Design review of a minibinder against a Novosphingobium Fur family regulator

The starting design was an 81-residue helical minibinder that lay with its second and third helices against a Fur family transcriptional regulator from Novosphingobium.

Target sequence: MGAVKPRIRRSPQQNEALIMQALMQANGPLSAYDIARVASHESGVIVPGQVYRTLERLIQQRRVLRIEMLNAYLPRPQSGHLCLICTICHDVSFIEAPQLQACVTQVSAAYRFTPSSGMIETLCHCRACGEPTP

Starting binder sequence: SVREALFAKLREELFSSLKGEGMERFGVTIEDYEDDIEDAVDEFVDKSPEERERLVKQFIAENKAALSGEDEEEEFKRELQ

This is the structural model for those sequences.
């Protein structure tokens, strides 16, 4: 006979660890719903609302990056200015482009806008999805 | 106690808002929300009655929106293609 598992309240830190584990093990960005499925399967249920609130904290901590065009999440890369997003497979690459970032800032300032944080996102086709046929 | 009353209120209102197709589709029960409700109680219990009511409504709305999010995310991804 298996033991009845007592209900133990998860701490916010345990929720953060579960979500980071799901993101680090994934092969690409995960939506909040995908995160809820993966984290709940391995360690018990985390409801979608807790996932969203935990992601907000992880973003504030600069541990997670939201890819706005995909409404999906990745572990925050240590560097990169440009985010190349494949419209076919949703693969994401982070590129060092400090001159591009400076240009965006300079142009935005001419129109009295200050770019917020984050990366420039560009929709594209990755090599695998956009490779020409012979 | 105030905490027990707030917990019961949140649980009842959340269940009434979420029950049905959304909860069944995701395979969750109201018991799965109890940790989230306890966290909300910890945050809300010291607020004025007016602020508490606003936060309760926001909490329920956020959880309802989170249950509907998969269909919206898939529709958005299709529009990108």
């Amino acid at each position: 006979m298996g033991a009845v598992k007592p209900r133990i309240r998860r701490s916010p830190q345990q929720n953060e660890a579960l979500i980071m584990q799901a993101l680090m093990q994934a092969n690409g960005p995960l939506s909040a719903y995908d995160i809820a499925r993966v984290a709940s399967h391995e360690s018990g249920v985390i409801v979608p609302g807790q996932v969203y609130r935990t992601l907000e904290r992880l973003i504030q901590q600069r541990r997670v990056l939201r890819i706005e065009m995909l409404n999906a999440y990745l572990p925050r890369p240590q560097s990169g200015h440009l985010c190349l997003i494949c419209t076919i497979c949703h693969d994401v690459s982070f590129i060092e482009a400090p001159q591009l970032q400076a240009c965006v800032t300079q142009v935005s300032a001419a129109y009295r806008f200050t770019p917020s944080s984050g990366m420039i996102e560009t929709l594209c086709h990755c090599r695998a999805c956009g490779e020409p046929t012979p | 106690s105030v905490r027990e009353a707030l917990f019961a209120k949140l649980r009842e209102e959340l269940f009434s808002s979420l029950k049905g197709e959304g909860m069944e589709r995701f395979g969750v029960t109201i018991e799965d929300y109890e940790d989230d409700i306890e966290d909300a109680v910890d945050e809300f219990v010291d607020k004025s009655p007016e602020e508490r009511e606003r936060l309760v409504k926001q909490f329920i709305a956020e959880n309802k929106a989170a249950l509907s999010g998969e269909d919206e995310e898939e529709e958005f991804k299709r529009e990108l293609q």

All structures were computed, and each verdict on binding came from a prediction of the interface, not from a measurement.

The binder's second helix presented a row of acidic side chains to target Arg7, Arg9 and Arg53, while binder Asp32 and Tyr33 rested on target Val45 and Val47. The third helix ran from target Arg53 across Pro48, Tyr52 and the target's own Tyr33, ending near target Met69, Leu70 and His90. Each variant was made from the current lead, initially this design, and compared with it.

1. Binder Glu73 to Asp was combined with Lys77 to Arg, late in the third helix. Glu73 had hydrogen-bonded to target Ser31, Tyr52 and Asn71, and Lys77 had leaned on target His90. Predicted binding was essentially unchanged, and neither substitution was kept. Both new side chains only grazed the target, which suggested that the original contacts contributed little.

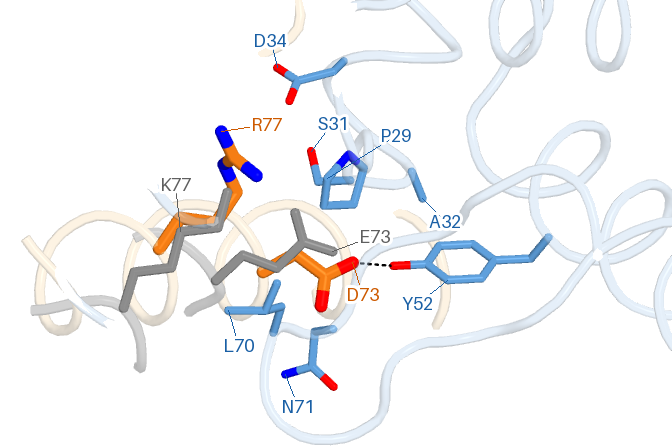
Binder Glu73 to Asp and Lys77 to Arg near target Ser31, Tyr52 and Asn71, with old side chains gray, new ones orange and target residues blue. These views use one predicted model apiece and draw its polar contacts as dashes; the description keeps to bonds found in a majority of the models.

2. Binder Phe76 to Asp replaced a third-helix ring that had lain against target Met69 and Leu70. The variant was neither a better nor a poorer predicted binder and was set aside. Asp76 found no lasting contact, and the pose shifted, bringing binder Glu70 against target Tyr52 and the backbone of target Tyr33. Either the hydrophobic contact was dispensable or the shift made up for it.

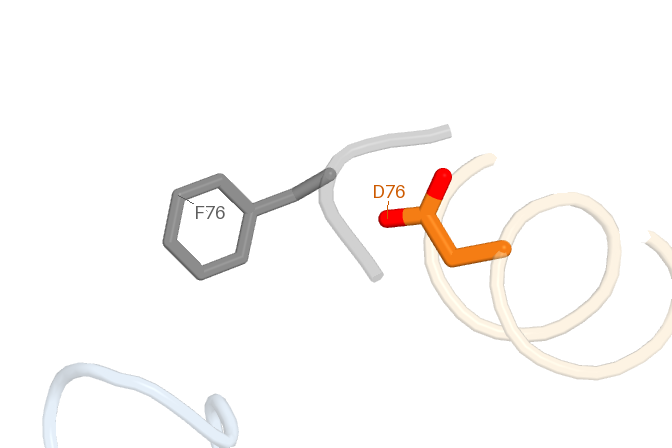
Binder Phe76 to Asp, with the old binder laid onto the new pose and no target residue near enough to draw.

3. Binder Glu70 to Phe changed a third-helix residue that had rested on target Tyr33 and hydrogen-bonded to it. This was predicted to stabilize the complex greatly, and the variant became the current lead. Phe70 nestled among target Ala32, Tyr33, Ala36, Pro48 and Tyr52, and binder Glu73 gained hydrogen bonds to the nearby target backbone. Those target residues formed a largely nonpolar pocket, which a phenyl ring could probably fill without the cost of stripping water from a carboxylate.

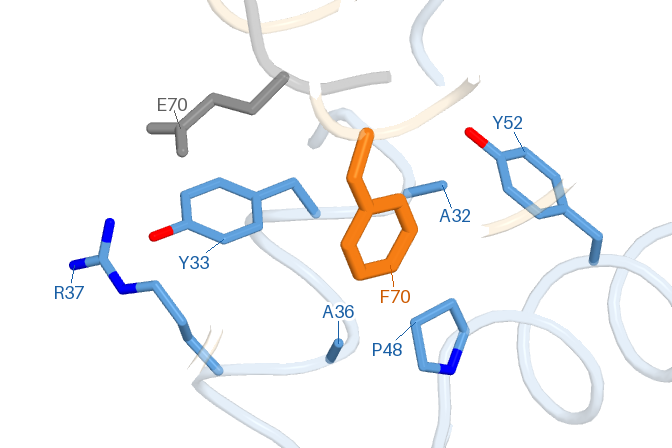
Binder Glu70 to Phe among target Ala32, Tyr33, Ala36, Pro48 and Tyr52.

4. Binder Glu38 to Asp shortened a second-helix residue that had formed a salt bridge with target Arg7 and met target Arg9 through packing and a backbone hydrogen bond. Predicted stability held level, so Glu38 stayed. Asp38 lost the hydrogen bond but preserved the other contacts, perhaps because the long arginines on this target loop could adapt to either acid.

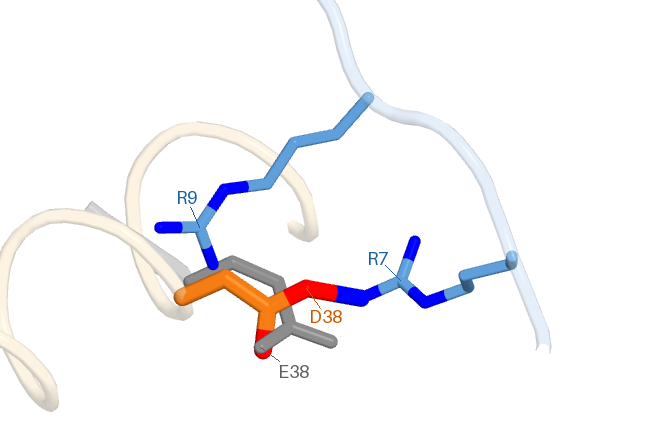
Binder Glu38 to Asp beside target Arg7 and Arg9.

5. Binder Asp39 to Gln, in the second helix, came with Gly69 to Glu, in the third. Asp39 had paired with target Arg9, and Gly69 had just brushed target Tyr52. The result was a poorer predicted binder, which was dropped. Gln39 hydrogen-bonded to target Gln50 and Glu69 lay against target Tyr52, but the salt bridge from position 39 disappeared, as did one from binder Asp35 to target Arg7. Reduced charge pairing was a plausible cause, although neither substitution was tested alone.

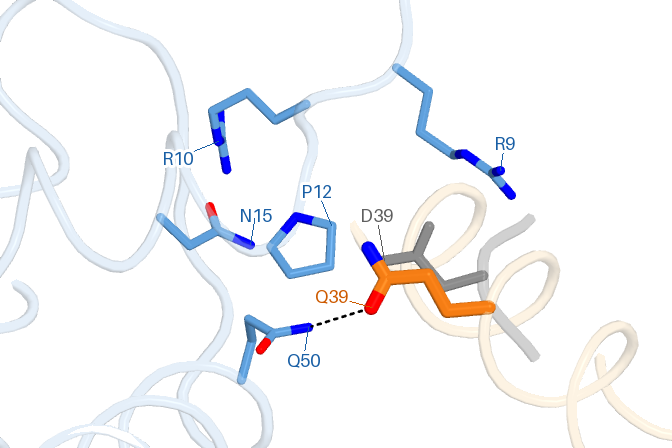
Binder Asp39 to Gln near target Arg9, Pro12 and Gln50.

6. Binder Asn63 to Asp was paired with the same Gly69 to Glu. Both third-helix residues had made only glancing contact, Asn63 with target Gly49 and Arg53, and Gly69 with target Tyr52. Together the substitutions were predicted to stabilize the complex, and both entered the current lead. Asp63 formed a salt bridge with target Arg53, Glu69 hydrogen-bonded to target Tyr52, and binder Phe26 settled against target Arg37 and Pro48. The contrast with variant 5 suggested that the new salt bridge helped, but Glu69 could also have contributed.

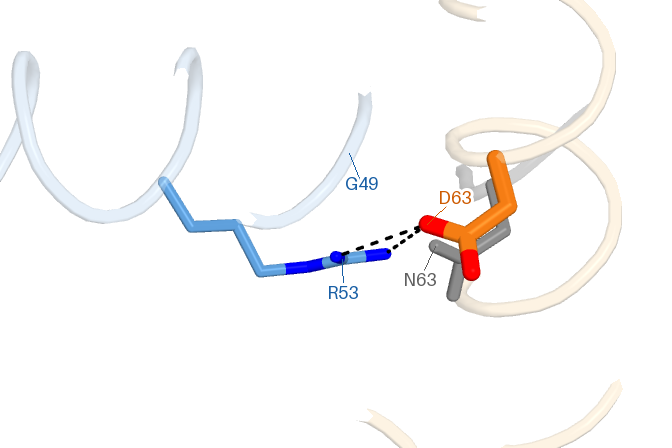
Binder Asn63 to Asp beside target Gly49 and Arg53.

7. Binder Asp36 to Tyr replaced a second-helix acid that had touched target Val47 and Gln50 and paired with target Arg53. The substitution was predicted to destabilize the complex and was discarded. Tyr36 made broader contact, including hydrogen bonds to Arg53 and the backbone of target Gly49. However, Arg53 lost its salt bridges to binder positions 36 and 63 while gaining one to binder Glu43. The bulky, neutral ring probably disrupted a charge arrangement worth more than the added packing.

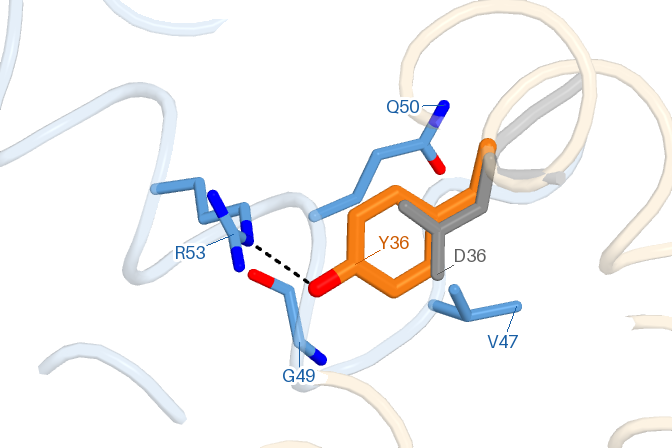
Binder Asp36 to Tyr among target Val47, Gly49, Gln50 and Arg53.

8. Binder Asp35 to Asn and Glu38 to Asp altered two second-helix residues that had lain along target Arg9, with Asp35 also hydrogen-bonding to the backbone of target Arg10. No clear change in predicted binding followed, and the current lead stood. Asn35 retained the backbone bond and added hydrogen bonds to target Arg10 and Gln50, while Asp38 paired with target Arg7. These polar contacts may have offset the lost charge.

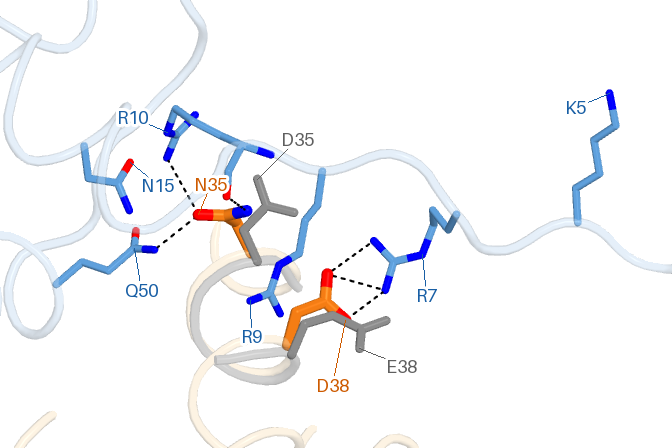
Binder Asp35 to Asn and Glu38 to Asp near target Arg7, Arg9, Arg10 and Gln50.

9. Binder Asp32 to His accompanied Asp35 to Asn. Asp32 had sat on target Val45, and Asp35 against target Arg9 and the Arg10 backbone. The variant was a comparable predicted binder and went no further. His32 still rested on Val45, and Asn35 again bonded to the Arg10 backbone and target Gln50. Neither position appeared to need a negative charge.

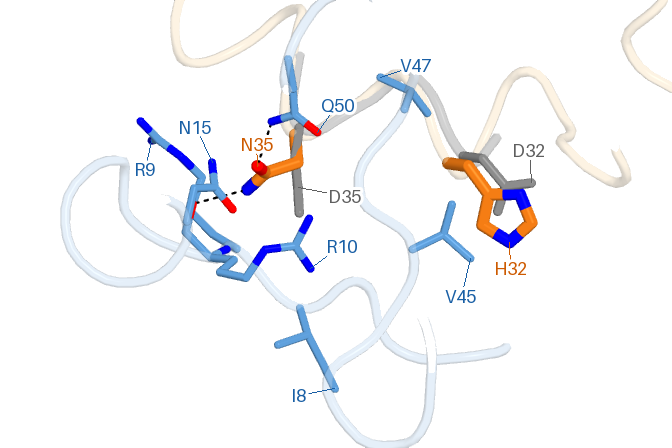
Binder Asp32 to His and Asp35 to Asn near target Arg10, Val45 and Gln50.

10. Binder Phe7 to Tyr was tried with Glu73 to Met. Phe7, in the first helix, had no consistent target contact, and Glu73 by now lay against target Tyr33. The pair left predicted stability about where it was and was not adopted. Tyr7 likewise found no partner, and Met73 took over the contact with target Tyr33, which apparently did not depend on a carboxylate.

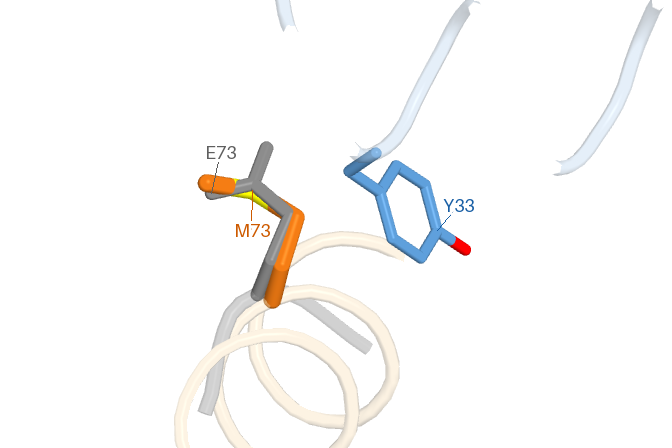
Binder Glu73 to Met beside target Tyr33.

11. Binder Val28 to Ala, in a loop, was combined with Asp35 to Arg. Val28 had skimmed target Val45 and Val47, while Asp35 had engaged target Arg9 and the Arg10 backbone. The predicted effect was neutral, and the current lead was retained. Ala28 remained marginal, and Arg35 lay against target Arg10 despite their like charges. The contacts did not explain why this charge reversal was tolerated.

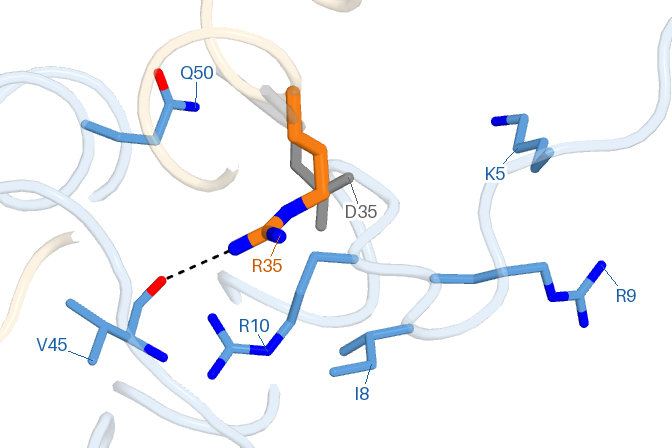
Binder Asp35 to Arg near target Arg9, Arg10 and Gln50.

12. Binder Glu73 to Met was made alone, at the third-helix position resting on target Tyr33. The complex was predicted to be about as stable as before, so Glu73 remained. Met73 covered the same ring, and binder Glu74 also packed against it. As in variant 10, extra hydrophobicity here seemed to bring no benefit.

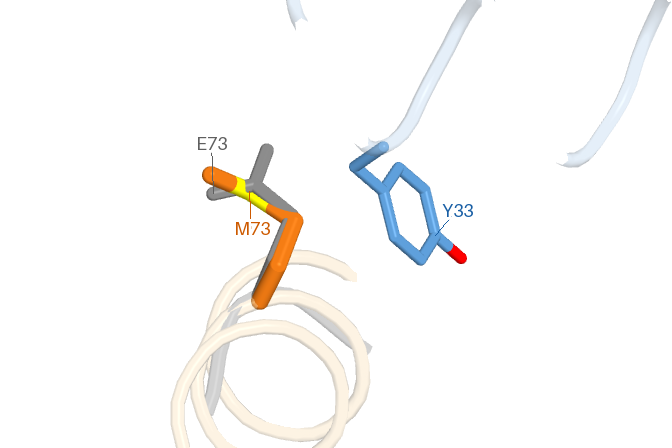
Binder Glu73 to Met next to target Tyr33.

13. Binder Tyr33 to Phe removed the hydroxyl from a second-helix ring that had leaned on target Val47. This gave an equivalent predicted binder, which was not carried forward. Phe33 met Val47 just as the tyrosine had, implying that the ring supplied the contact and the hydroxyl mattered little.

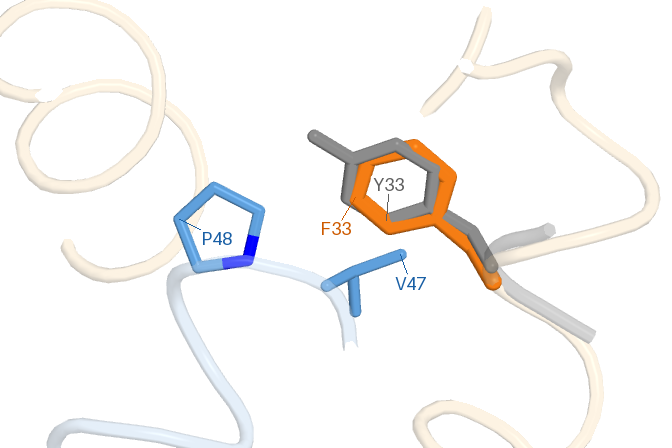
Binder Tyr33 to Phe beside target Val47 and Pro48.

14. Binder Val28 to Leu was joined by Asp32 to His. Val28 had been at the fringe of target Val45 and Val47, and Asp32 had rested on Val45. Predicted binding hardly moved, leaving the current lead in place. His32 maintained the Val45 contact and Leu28 reached target Pro48, but binder Phe26 lost its hold on target Pro48 and Arg37. The binder loop may simply have traded one contact for another.

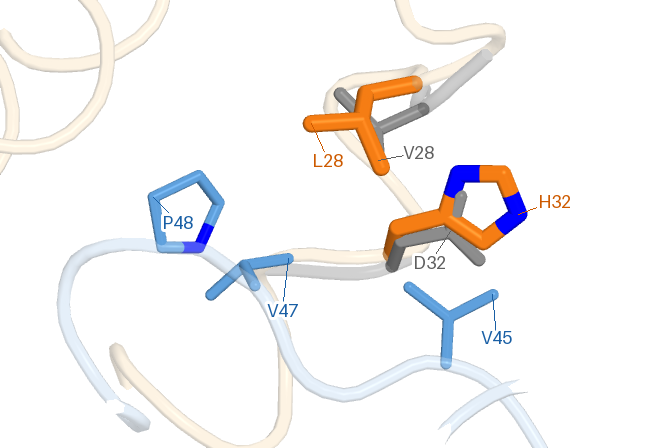
Binder Val28 to Leu and Asp32 to His near target Val45, Val47 and Pro48.

15. Binder Asp35 to Gln and Asp42 to Tyr replaced two second-helix acids. Asp35 had contacted target Arg9 and the Arg10 backbone, and Asp42 had formed a salt bridge with Arg9. The variant proved a poorer predicted binder and was rejected. Gln35 stayed on Arg9 without the backbone bond, Tyr42 made no sustained contact, and binder Asp36 lost its salt bridge to target Arg53. Lost charge pairing was again a likely cause. The earlier tolerance at position 35 cast suspicion on Tyr42, without isolating it.

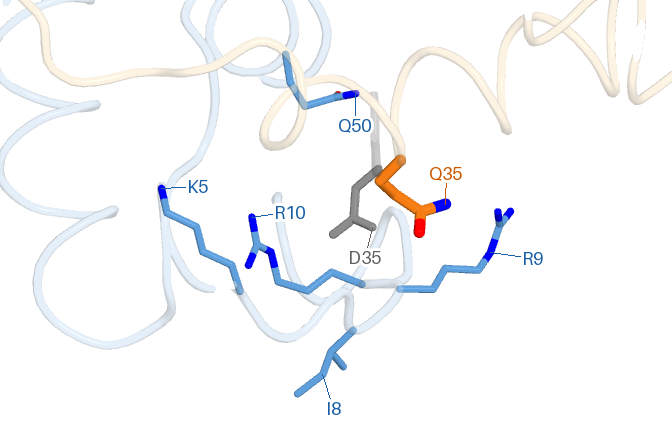
Binder Asp35 to Gln near target Arg9, Arg10 and Gln50.

16. Binder Phe70 to Tyr added a hydroxyl to the ring seated among target Ala32, Tyr33, Ala36, Pro48 and Tyr52. It was predicted to destabilize the complex severely, and Phe70 was retained. Tyr70 touched the same residues and hydrogen-bonded to the Ala32 backbone, but binder Phe26 and Glu74 lost their contacts with target Arg37. The hydroxyl probably cost more in crowding or lost hydration than its bond repaid, consistent with the pocket also favoring Phe over Glu.

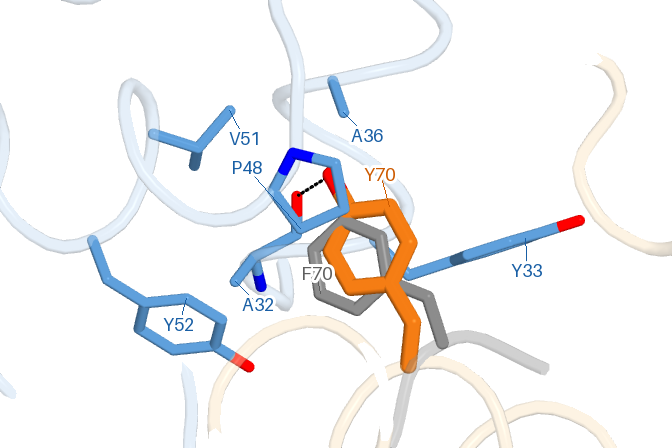
Binder Phe70 to Tyr among target Ala32, Tyr33, Ala36, Pro48 and Tyr52.

The best design overall was variant 6, a far better predicted binder than the start, with a confidently modelled interface. It carried Asn63 to Asp, Gly69 to Glu and Glu70 to Phe, all in the binder's third helix.

Final binder sequence: SVREALFAKLREELFSSLKGEGMERFGVTIEDYEDDIEDAVDEFVDKSPEERERLVKQFIAEDKAALSEFDEEEEFKRELQ

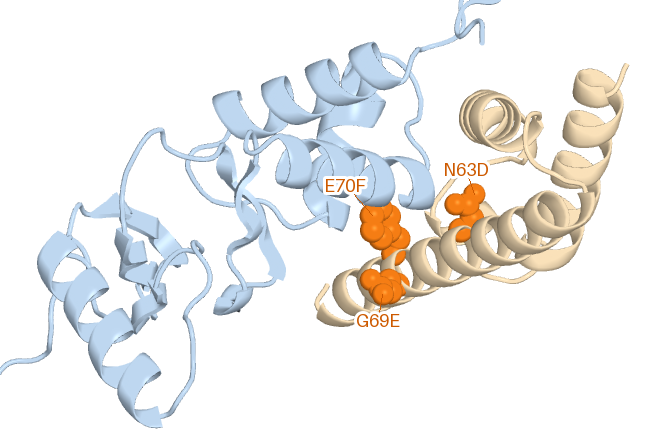
The final complex, with the target pale blue, the binder pale orange and side chains that differ from the start as orange spheres.

Above all, the predictions favored a nonpolar aromatic ring at binder position 70, in the pocket lined by target Ala32, Tyr33, Ala36, Pro48 and Tyr52. Beyond it, they favored acids facing the target's arginines: binder Asp36 and Asp63 at Arg53, and binder Asp39 and Asp42 at Arg9. Binder Glu69 supplied a hydrogen bond to target Tyr52. The evidence for positions 39, 42, 63 and 69 came only from paired substitutions.

Binder positions 7, 28, 32, 33, 38, 73, 76 and 77 accepted the replacements tried without predicted gain, and position 35 tolerated Asn and Arg. The changes to avoid, by these predictions, were a charged or hydroxyl-bearing side chain at position 70 and neutral replacements for the aspartates that formed salt bridges with target Arg9 and Arg53, even when the replacement offered new hydrogen bonds or broader packing.